A tryptophan sits amid the helical binding site of this target, a sporulation initiation phosphotransferase B C-terminal domain-containing protein from Bacillaceae. Around it lie aliphatic side chains, serines and charged residues, which a 63-residue minibinder covers with two helices.

Target sequence: MVDRELLDCLRHSRHDWMNTIQILKGNIALGHIDRVDQIMDDAIRKSEHESRLSSLNVPSTAMFLLTFNWHSHWFYLDIEVSAKNVDCQSYEHCWYEILSSFTQELDKSVKPGKENQLLVTIHAYEEPYLEIDFQGELEQTERIENWLALFSNSGKCYLEDIVWNEKELLFVALNNK

Starting binder: QDVFDIEQEAFIVFLKVLKALLKKVKDEDGDGDDDEEEKREIAELMIEILEAFREAFEELEEQ

Modelled complex:
């Protein structure tokens, strides 16, 4: 039973890779070499960051992020990880709580059908932290204000460097030592 | 978990090898028909390699 989610993850990854291969074959056959180069760069970058994410010892956070786009959302989630093989276990609870609750509120807050993109960057070195960069169109801004207020006070998990308007939302998430 | 990491690393290495082949196609910008025939031959090889890799993944799915 526990391995079922892992098998589903593996099958989805294989299907994504096979789709990428078919797109590459088609563009090579058409002589679209610049497009082929771009597709390869994007695929390599995505796979490298997913591998780094898996190496951080944050199983719930990693599974959440890796499977997020498998479900219907009003925005696309992209992942960047700055290093590999750093043990981030002590951040797992905070990162999962922030990411799961924020993305839930974001789905209720964005203007549907627009180009909405969320970049989650995990800075995994000496003092690990999350960086959030949303670009798109926010409609229900009161939801965003309320969510940000939950983490504005002192506690284990808190936010800094909050900058936002109707088209962008940026912050970092930190963990008290 | 280990299987996922191994297959993901294999995919990364595979794409990096193909990207190195693509770079040779781009770097060999030269004159005349001989360069275009070489580019076509490399493209056909890349397609054959991509197809072989796709078939390997498809066989894993059938397991």
């Amino acid at each position: 039973m526990v391995d079922r989610e892992l098998l589903d993850c593996l099958r989805h990854s294989r299907h994504d890779w096979m789709n990428t291969i078919q797109i590459l074959k088609g563009n090579i056959a058409l002589g679209h070499i610049d497009r082929v180069d771009q597709i390869m760069d994007d695929a390599i970058r995505k796979s490298e960051h997913e591998s780094r994410l898996s190496s951080l010892n944050v199983p719930s956070t990693a599974m959440f992020l890796l499977t997020f786009n498998w479900h219907s959302h009003w925005f696309y989630l992209d992942i960047e990880v700055s290093a590999k093989n750093v043990d981030c276990q002590s951040y797992e609870h905070c990162w999962y709580e922030i990411l799961s609750s924020f993305t839930q509120e974001l789905d209720k807050s964005v203007k549907p059908g627009k180009e909405n993109q969320l970049l989650v960057t995990i800075h995994a070195y000496e003092e690990p932290y999350l960086e959030i960069d949303f670009q798109g169109e926010l409609e229900q801004t009161e939801r965003i204000e309320n969510w940000l207020a939950l983490f504005s006070n002192s506690g284990k998990c808190y936010l800094e460097d909050i900058v936002w308007n109707e088209k962008e939302l940026l912050f970092v998430a930190l963990n008290n030592k | 978990q280990d299987v996922f990491d191994i297959e993901q690393e294999a995919f990364i290495v595979f794409l990096k090898v193909l990207k190195a082949l693509l770079k040779k196609v781009k770097d060999e910008d030269g004159d005349g028909d001989d360069d275009e025939e070489e580019k076509r031959e490399i493209a056909e090889l890349m397609i054959e390699i991509l197809e072989a890799f796709r078939e390997a993944f498809e066989e894993l799915e059938e397991q």

All structures and outcomes here are computed predictions, plausible but untested by experiment. Each mutant is built on the current lead, initially the starting binder, and compared with it.

The first mutant is Lys19→Tyr, in binder helix 1, where the lysine forms salt bridges with the target's Asp37 and Asp41 and rests against Met40. The change is predicted to impair binding and is dropped. The tyrosine cannot be placed reliably, but a neutral ring would presumably forfeit both charge pairs.

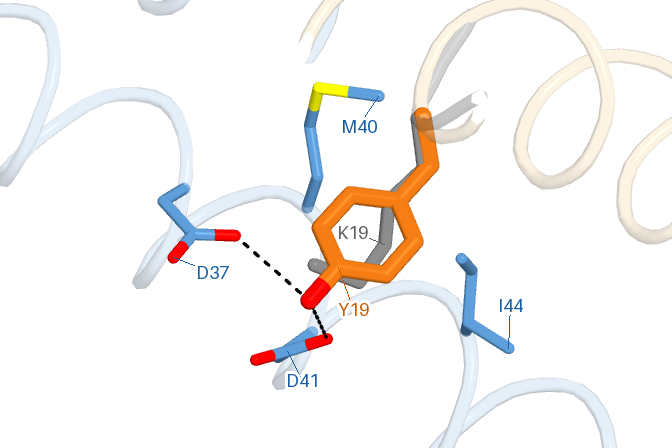
Lys19→Tyr, with the old side chain in gray, the new one in orange, and target Asp37, Met40, Asp41 and Ile44 in blue. Dashes in these pictures mark polar contacts in a single prediction; the text goes by what most predictions agree on, which may be fewer bonds.

In helix 2, Arg54→Met replaces an arginine that lies against target Met18, Ile21 and Gln22, close to the like-charged Lys25. Predicted binding is about the same, so arginine stays. Methionine keeps the three packing partners and removes the charge, suggesting that the repulsion costs little.

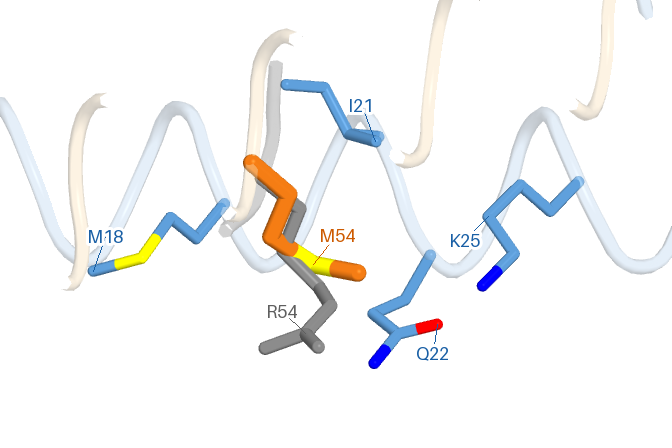
Arg54→Met beside target Met18, Ile21, Gln22 and Lys25.

Leu15→Pro alters the middle of helix 1, where leucine meets the target's Ala43 and Ile44. This mutant underperforms in silico and is set aside. No dependable pose emerges, though proline, lacking a backbone amide hydrogen, probably disturbs the helix while also giving up hydrophobic contact.

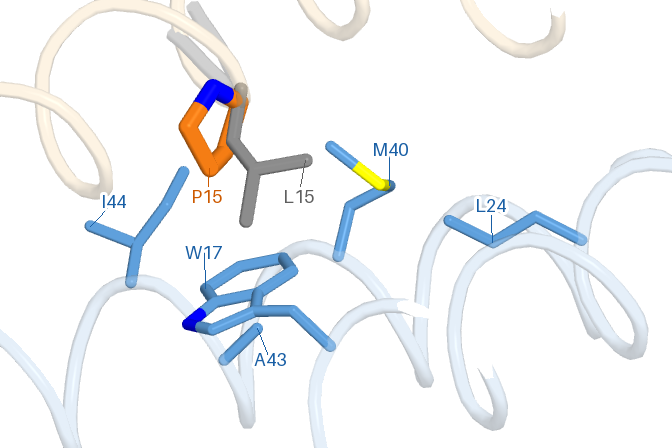
Leu15→Pro among target Trp17, Leu24, Met40, Ala43 and Ile44.

Near the start of helix 1, Asp5→Glu lengthens a side chain that only grazes target Ser54. The change is predicted to stabilize the complex, and the mutant becomes the current lead. Glutamate reaches target Ser55, while binder Phe4 gains contact with target Leu66 and binder Gln8 hydrogen-bonds to target Ser47. The extra methylene may let this end of the helix settle more closely.

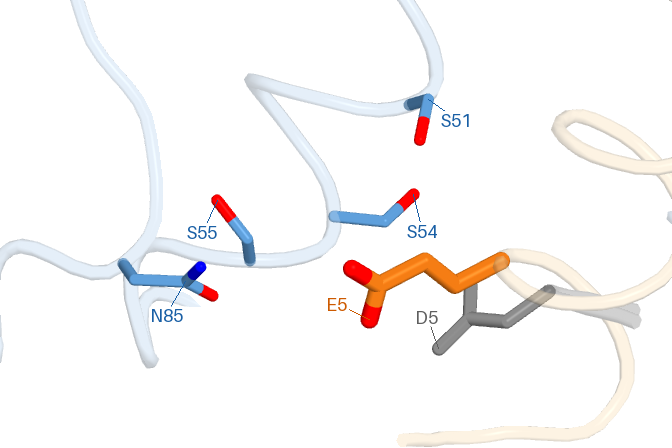
Asp5→Glu near target Ser51, Ser54, Ser55 and Asn85.

Leu18→Ile swaps isomers at a helix 1 position facing target Met40. The result is expected to be a weaker binder, so leucine is retained. Isoleucine still touches that methionine, and binder Leu22 now does too, so the contacts do not explain the decline. One possibility is that a β-branched residue suits the helix less well.

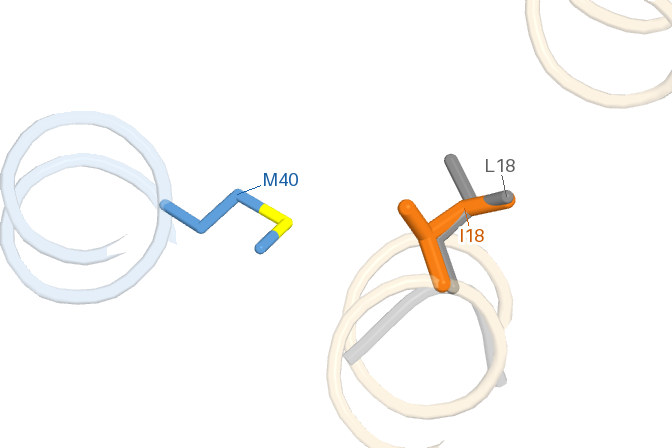
Leu18→Ile next to target Met40.

Glu51→Trp puts a bulky ring in helix 2, where glutamate pairs with the target's Lys25. It is predicted to destabilize the complex and is not kept. Tryptophan merely brushes target Gln22 and Lys25, and binder Arg54 draws away from target Met18 and Lys25. A salt bridge seems to have been traded for very little packing.

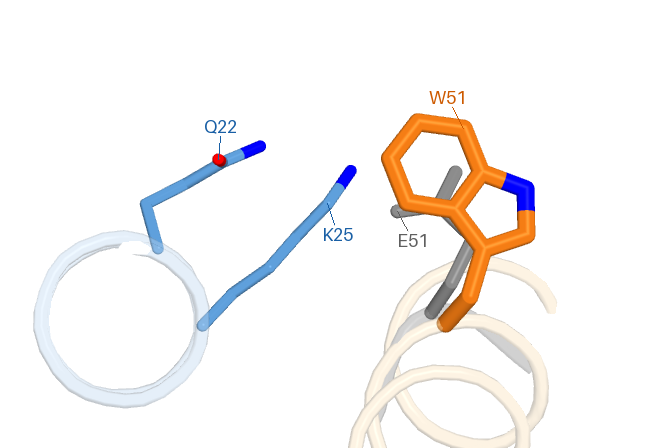
Glu51→Trp with target Gln22 and Lys25.

Glu9→Arg reverses the charge of a helix 1 residue that hydrogen-bonds to target Ser51. The mutant performs on a par with the current lead in silico, and glutamate remains. Arginine sits near the target's positive Lys84, while binder Glu61 gains contact with target His15. These effects may be small or may cancel.

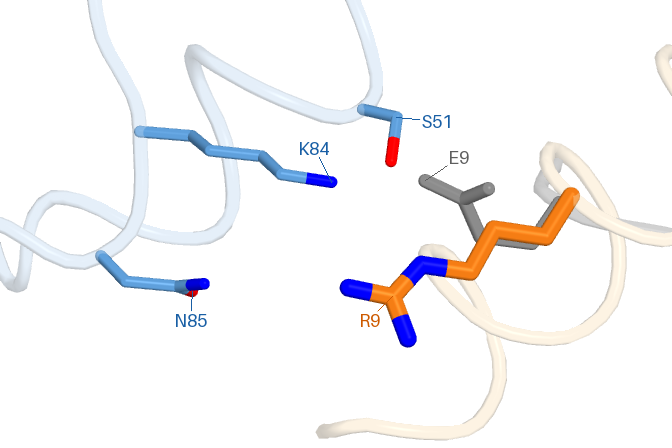
Glu9→Arg near target Ser51, Lys84 and Asn85.

Phe4→Trp enlarges the helix 1 ring that nestles against target Cys9, Leu10 and Leu66. This is predicted to improve binding, and it joins Glu5 in the current lead. Tryptophan keeps those partners, adds target Glu50 and Ser54, and hydrogen-bonds to Ser13. Binder Glu5 also gains a hydrogen bond to target Ser54, though binder Gln8 loses its bond to Ser47. The indole probably fills this partly polar pocket more fully, and it offers an NH that phenylalanine lacks.

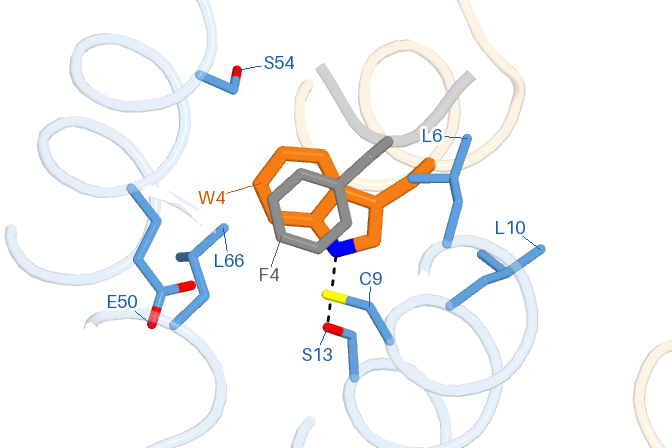
Phe4→Trp amid target Leu6, Cys9, Leu10, Ser13, Glu50, Ser54 and Leu66.

Glu7→Tyr/Gln8→Ser/Phe11→Gly/Ile12→Asn remodels a stretch of helix 1. The first three original residues all touch target Trp17, with the glutamate also bridging to Arg14 and the glutamine meeting Ser47 and hydrogen-bonding to Glu50. The isoleucine lies on target Ser47 and Glu48. This mutant is expected to be a far weaker binder and is discarded. Its pose is too uncertain to interpret, and no single change can be blamed, but uncovering the target's tryptophan and putting glycine in a helix are both plausible costs.

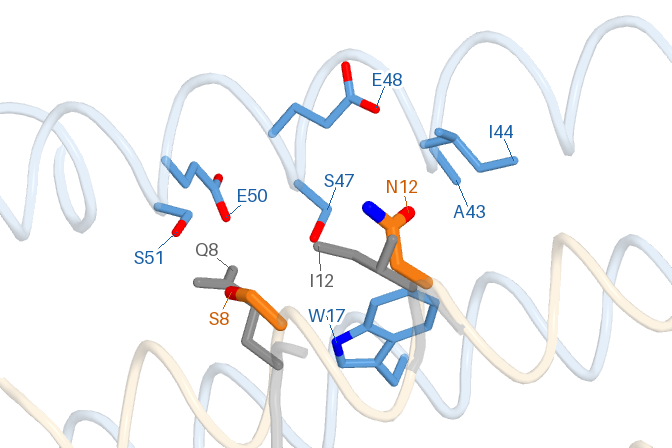
Gln8→Ser/Ile12→Asn with target Trp17, Ala43, Ile44, Ser47, Glu48, Glu50 and Ser51.

Toward the end of helix 2, Leu60→Asn replaces a leucine that leans on target Arg14. Modelled binding hardly moves, and the current lead stands. Asparagine finds no lasting partner, and binder Arg54 and Glu61 lose packing against target Gln22 and Arg14, respectively, while binder Gln8 gains a hydrogen bond to target Trp17. The leucine's contact appears dispensable.

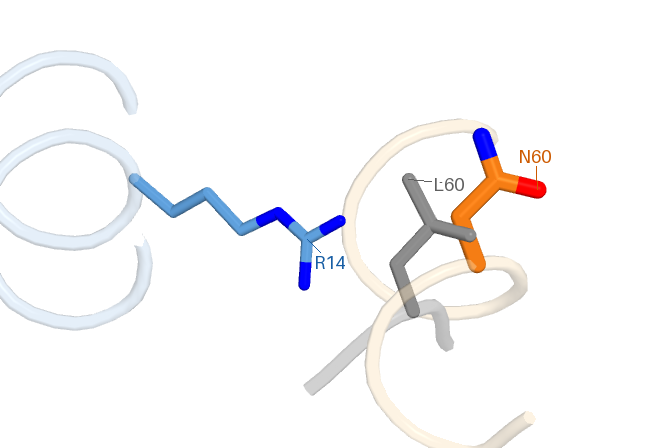
Leu60→Asn beside target Arg14.

Glu5→Asp/Ala43→Asp/Phe53→Met/Leu60→Ile spans both helices. In order, the original residues hydrogen-bond to the target's Ser54, skim Ile28, cover Ile21 and touch Arg14. The combination is predicted to destabilize the complex greatly and is rejected. Each replacement keeps its partner, but binder Trp4, Lys19 and Val25 lose contact with target Cys9, Ile44 and Ile33, respectively. Undoing the earlier gain at position 5 may contribute, as may pressing a carboxylate against the target's nonpolar Ile28, but the effects cannot be separated.

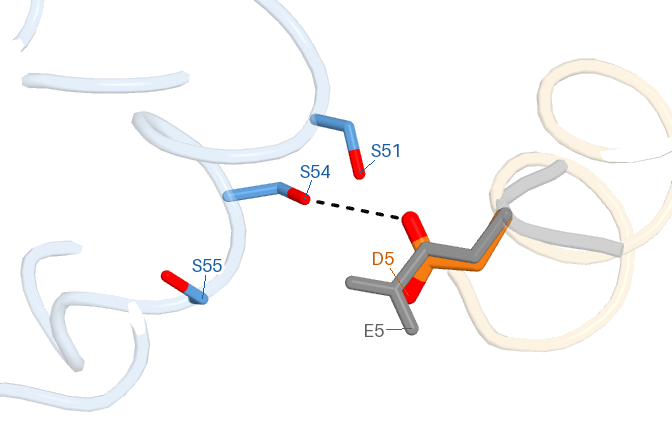
Glu5→Asp near target Ser51, Ser54 and Ser55.

Val3→Gln/Gln8→Leu/Leu50→Met/Phe57→Leu also involves both helices. In helix 1, the valine touches target Leu10, and the glutamine meets Trp17 and Ser47 and hydrogen-bonds to Glu50. In helix 2, the leucine contacts target Ile21, Leu24 and Lys25, and the phenylalanine lies against Arg14, Trp17 and Met18. The mutant outperforms the current lead in silico, so all four changes are carried forward.

Binder Gln3 stays on target Leu10, and the new Leu8 spreads over target Trp17, Ser47, Glu50 and Ser51. Binder Met50 extends its reach to target Ile28, while Leu57 retains target Trp17 and Met18. Elsewhere, binder Phe14 and Glu61 pick up target Ile21 and Arg11, respectively, and binder Ile47 leaves target Lys25 and Ala29. Broader nonpolar packing from positions 8 and 50 is a reasonable explanation, although neither change is tested alone.

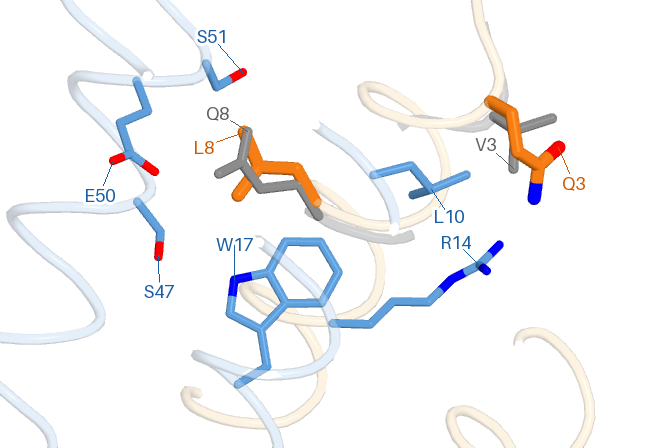
Val3→Gln/Gln8→Leu with target Leu10, Arg14, Trp17, Ser47, Glu50 and Ser51.

Glu5→Val/Lys26→Gln/Ile47→Leu/Phe53→Ile makes two changes in each helix. The original residues touch target Ser54, Ile33, Ile28 and Ile21, respectively, and the lysine also pairs with Asp37. Together the changes are predicted to impair binding, and none is adopted. Valine scarcely reaches its serine, glutamine keeps its packing without the salt bridge, leucine adds target Lys25, and isoleucine stays on target Ile21. Binder Arg54 loses that same Ile21, although binder Phe11, Leu57 and Glu61 gain contacts. Smaller, β-branched residues at positions 5 and 53 may fit less well, but the cause is unresolved.

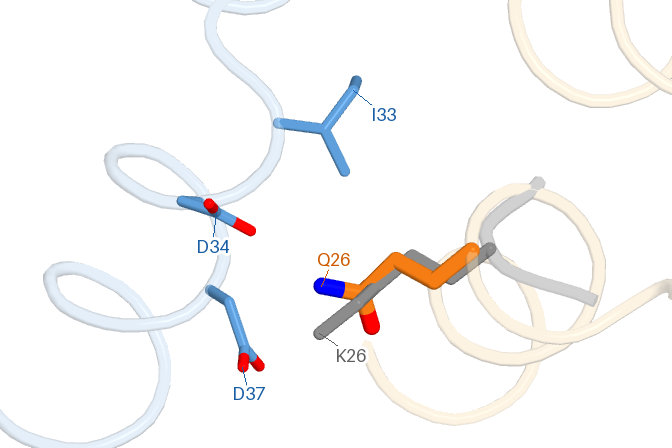
Lys26→Gln beside target Ile33, Asp34 and Asp37.

Asp31→Asn neutralizes a residue in the binder's loop that has no persistent contact with the target. The complex is predicted to be about as stable as before, and aspartate is left in place. Asparagine makes no regular contact either, so the position is probably too remote to matter much.

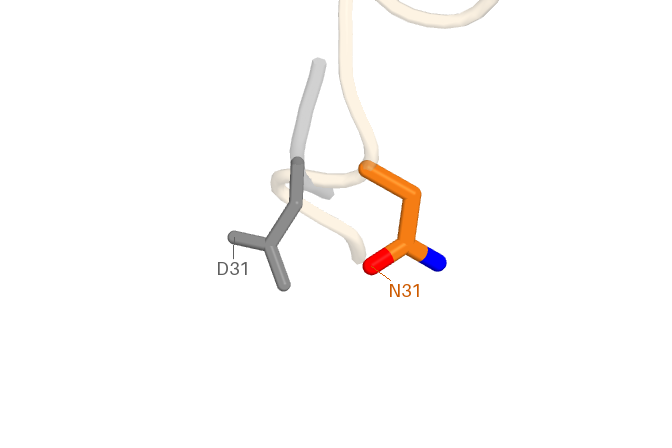
Asp31→Asn, with no target residue close enough to be drawn.

Phe11→Leu removes a helix 1 ring that rests on target Trp17. In silico, this mutant underperforms by a wide margin, so phenylalanine stays. Leucine still touches the tryptophan, but binder Trp4 loses its hydrogen bond to target Ser13 and its packing with Glu50 and Ser54. It gains target Trp70 instead, and binder Ile47 regains target Lys25. The larger aromatic side chain at position 11 may both cover target Trp17 better and keep the helix seated for binder Trp4.

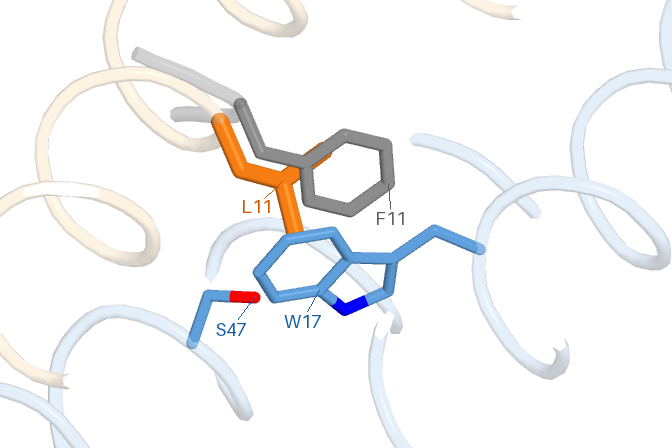
Phe11→Leu with target Trp17 and Ser47.

Late in helix 1, Lys26→Met replaces the lysine that lies along target Ile33 and pairs with Asp37. Binding is expected to be essentially unchanged, and the current lead is kept. Methionine touches both target residues, suggesting that a long side chain serves here with or without the charge.

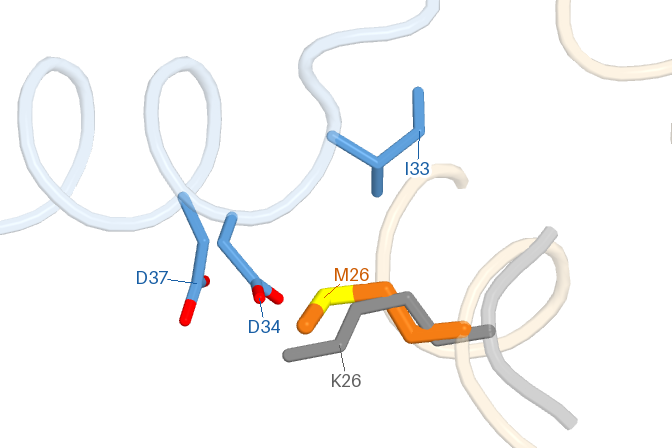
Lys26→Met near target Ile33, Asp34 and Asp37.

The best design overall carries Val3→Gln/Phe4→Trp/Asp5→Glu/Gln8→Leu/Leu50→Met/Phe57→Leu. It is expected to be a far stronger binder than the starting design, and its interface is modelled with confidence.

Final binder: QDQWEIELEAFIVFLKVLKALLKKVKDEDGDGDDDEEEKREIAELMIEIMEAFREALEELEEQ

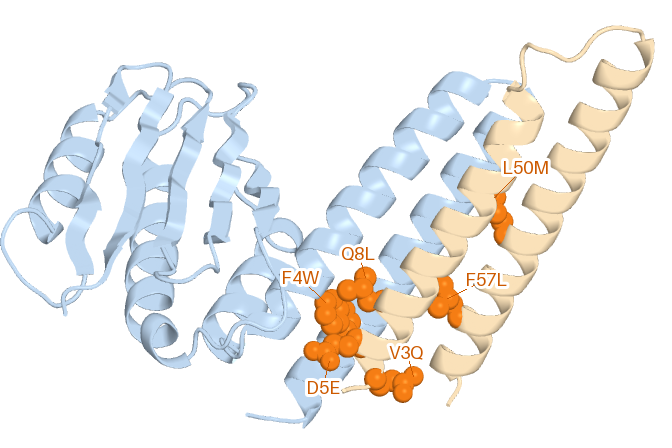
The whole final complex, with the target in pale blue, the binder in pale orange, and side chains that differ from the start as orange spheres.

Against this target, the predictions favor two aromatic anchors on binder helix 1: tryptophan at position 4, hydrogen-bonded to target Ser13, and phenylalanine at 11, against target Trp17. They also favor glutamate over aspartate at binder position 5, leucines at 15 and 18, lysine at 19 facing target Asp37 and Asp41, and glutamate at 51 facing target Lys25. Binder Gln3, Leu8, Met50 and Leu57 are supported only as a group, while positions 9, 26, 31, 54 and 60 tolerate the single changes tried. The predictions argue against proline in helix 1, β-branching at 18, aromatic rings in place of the salt bridges at 19 and 51, and, most strongly among single changes, a smaller side chain at 11 over the target's central tryptophan.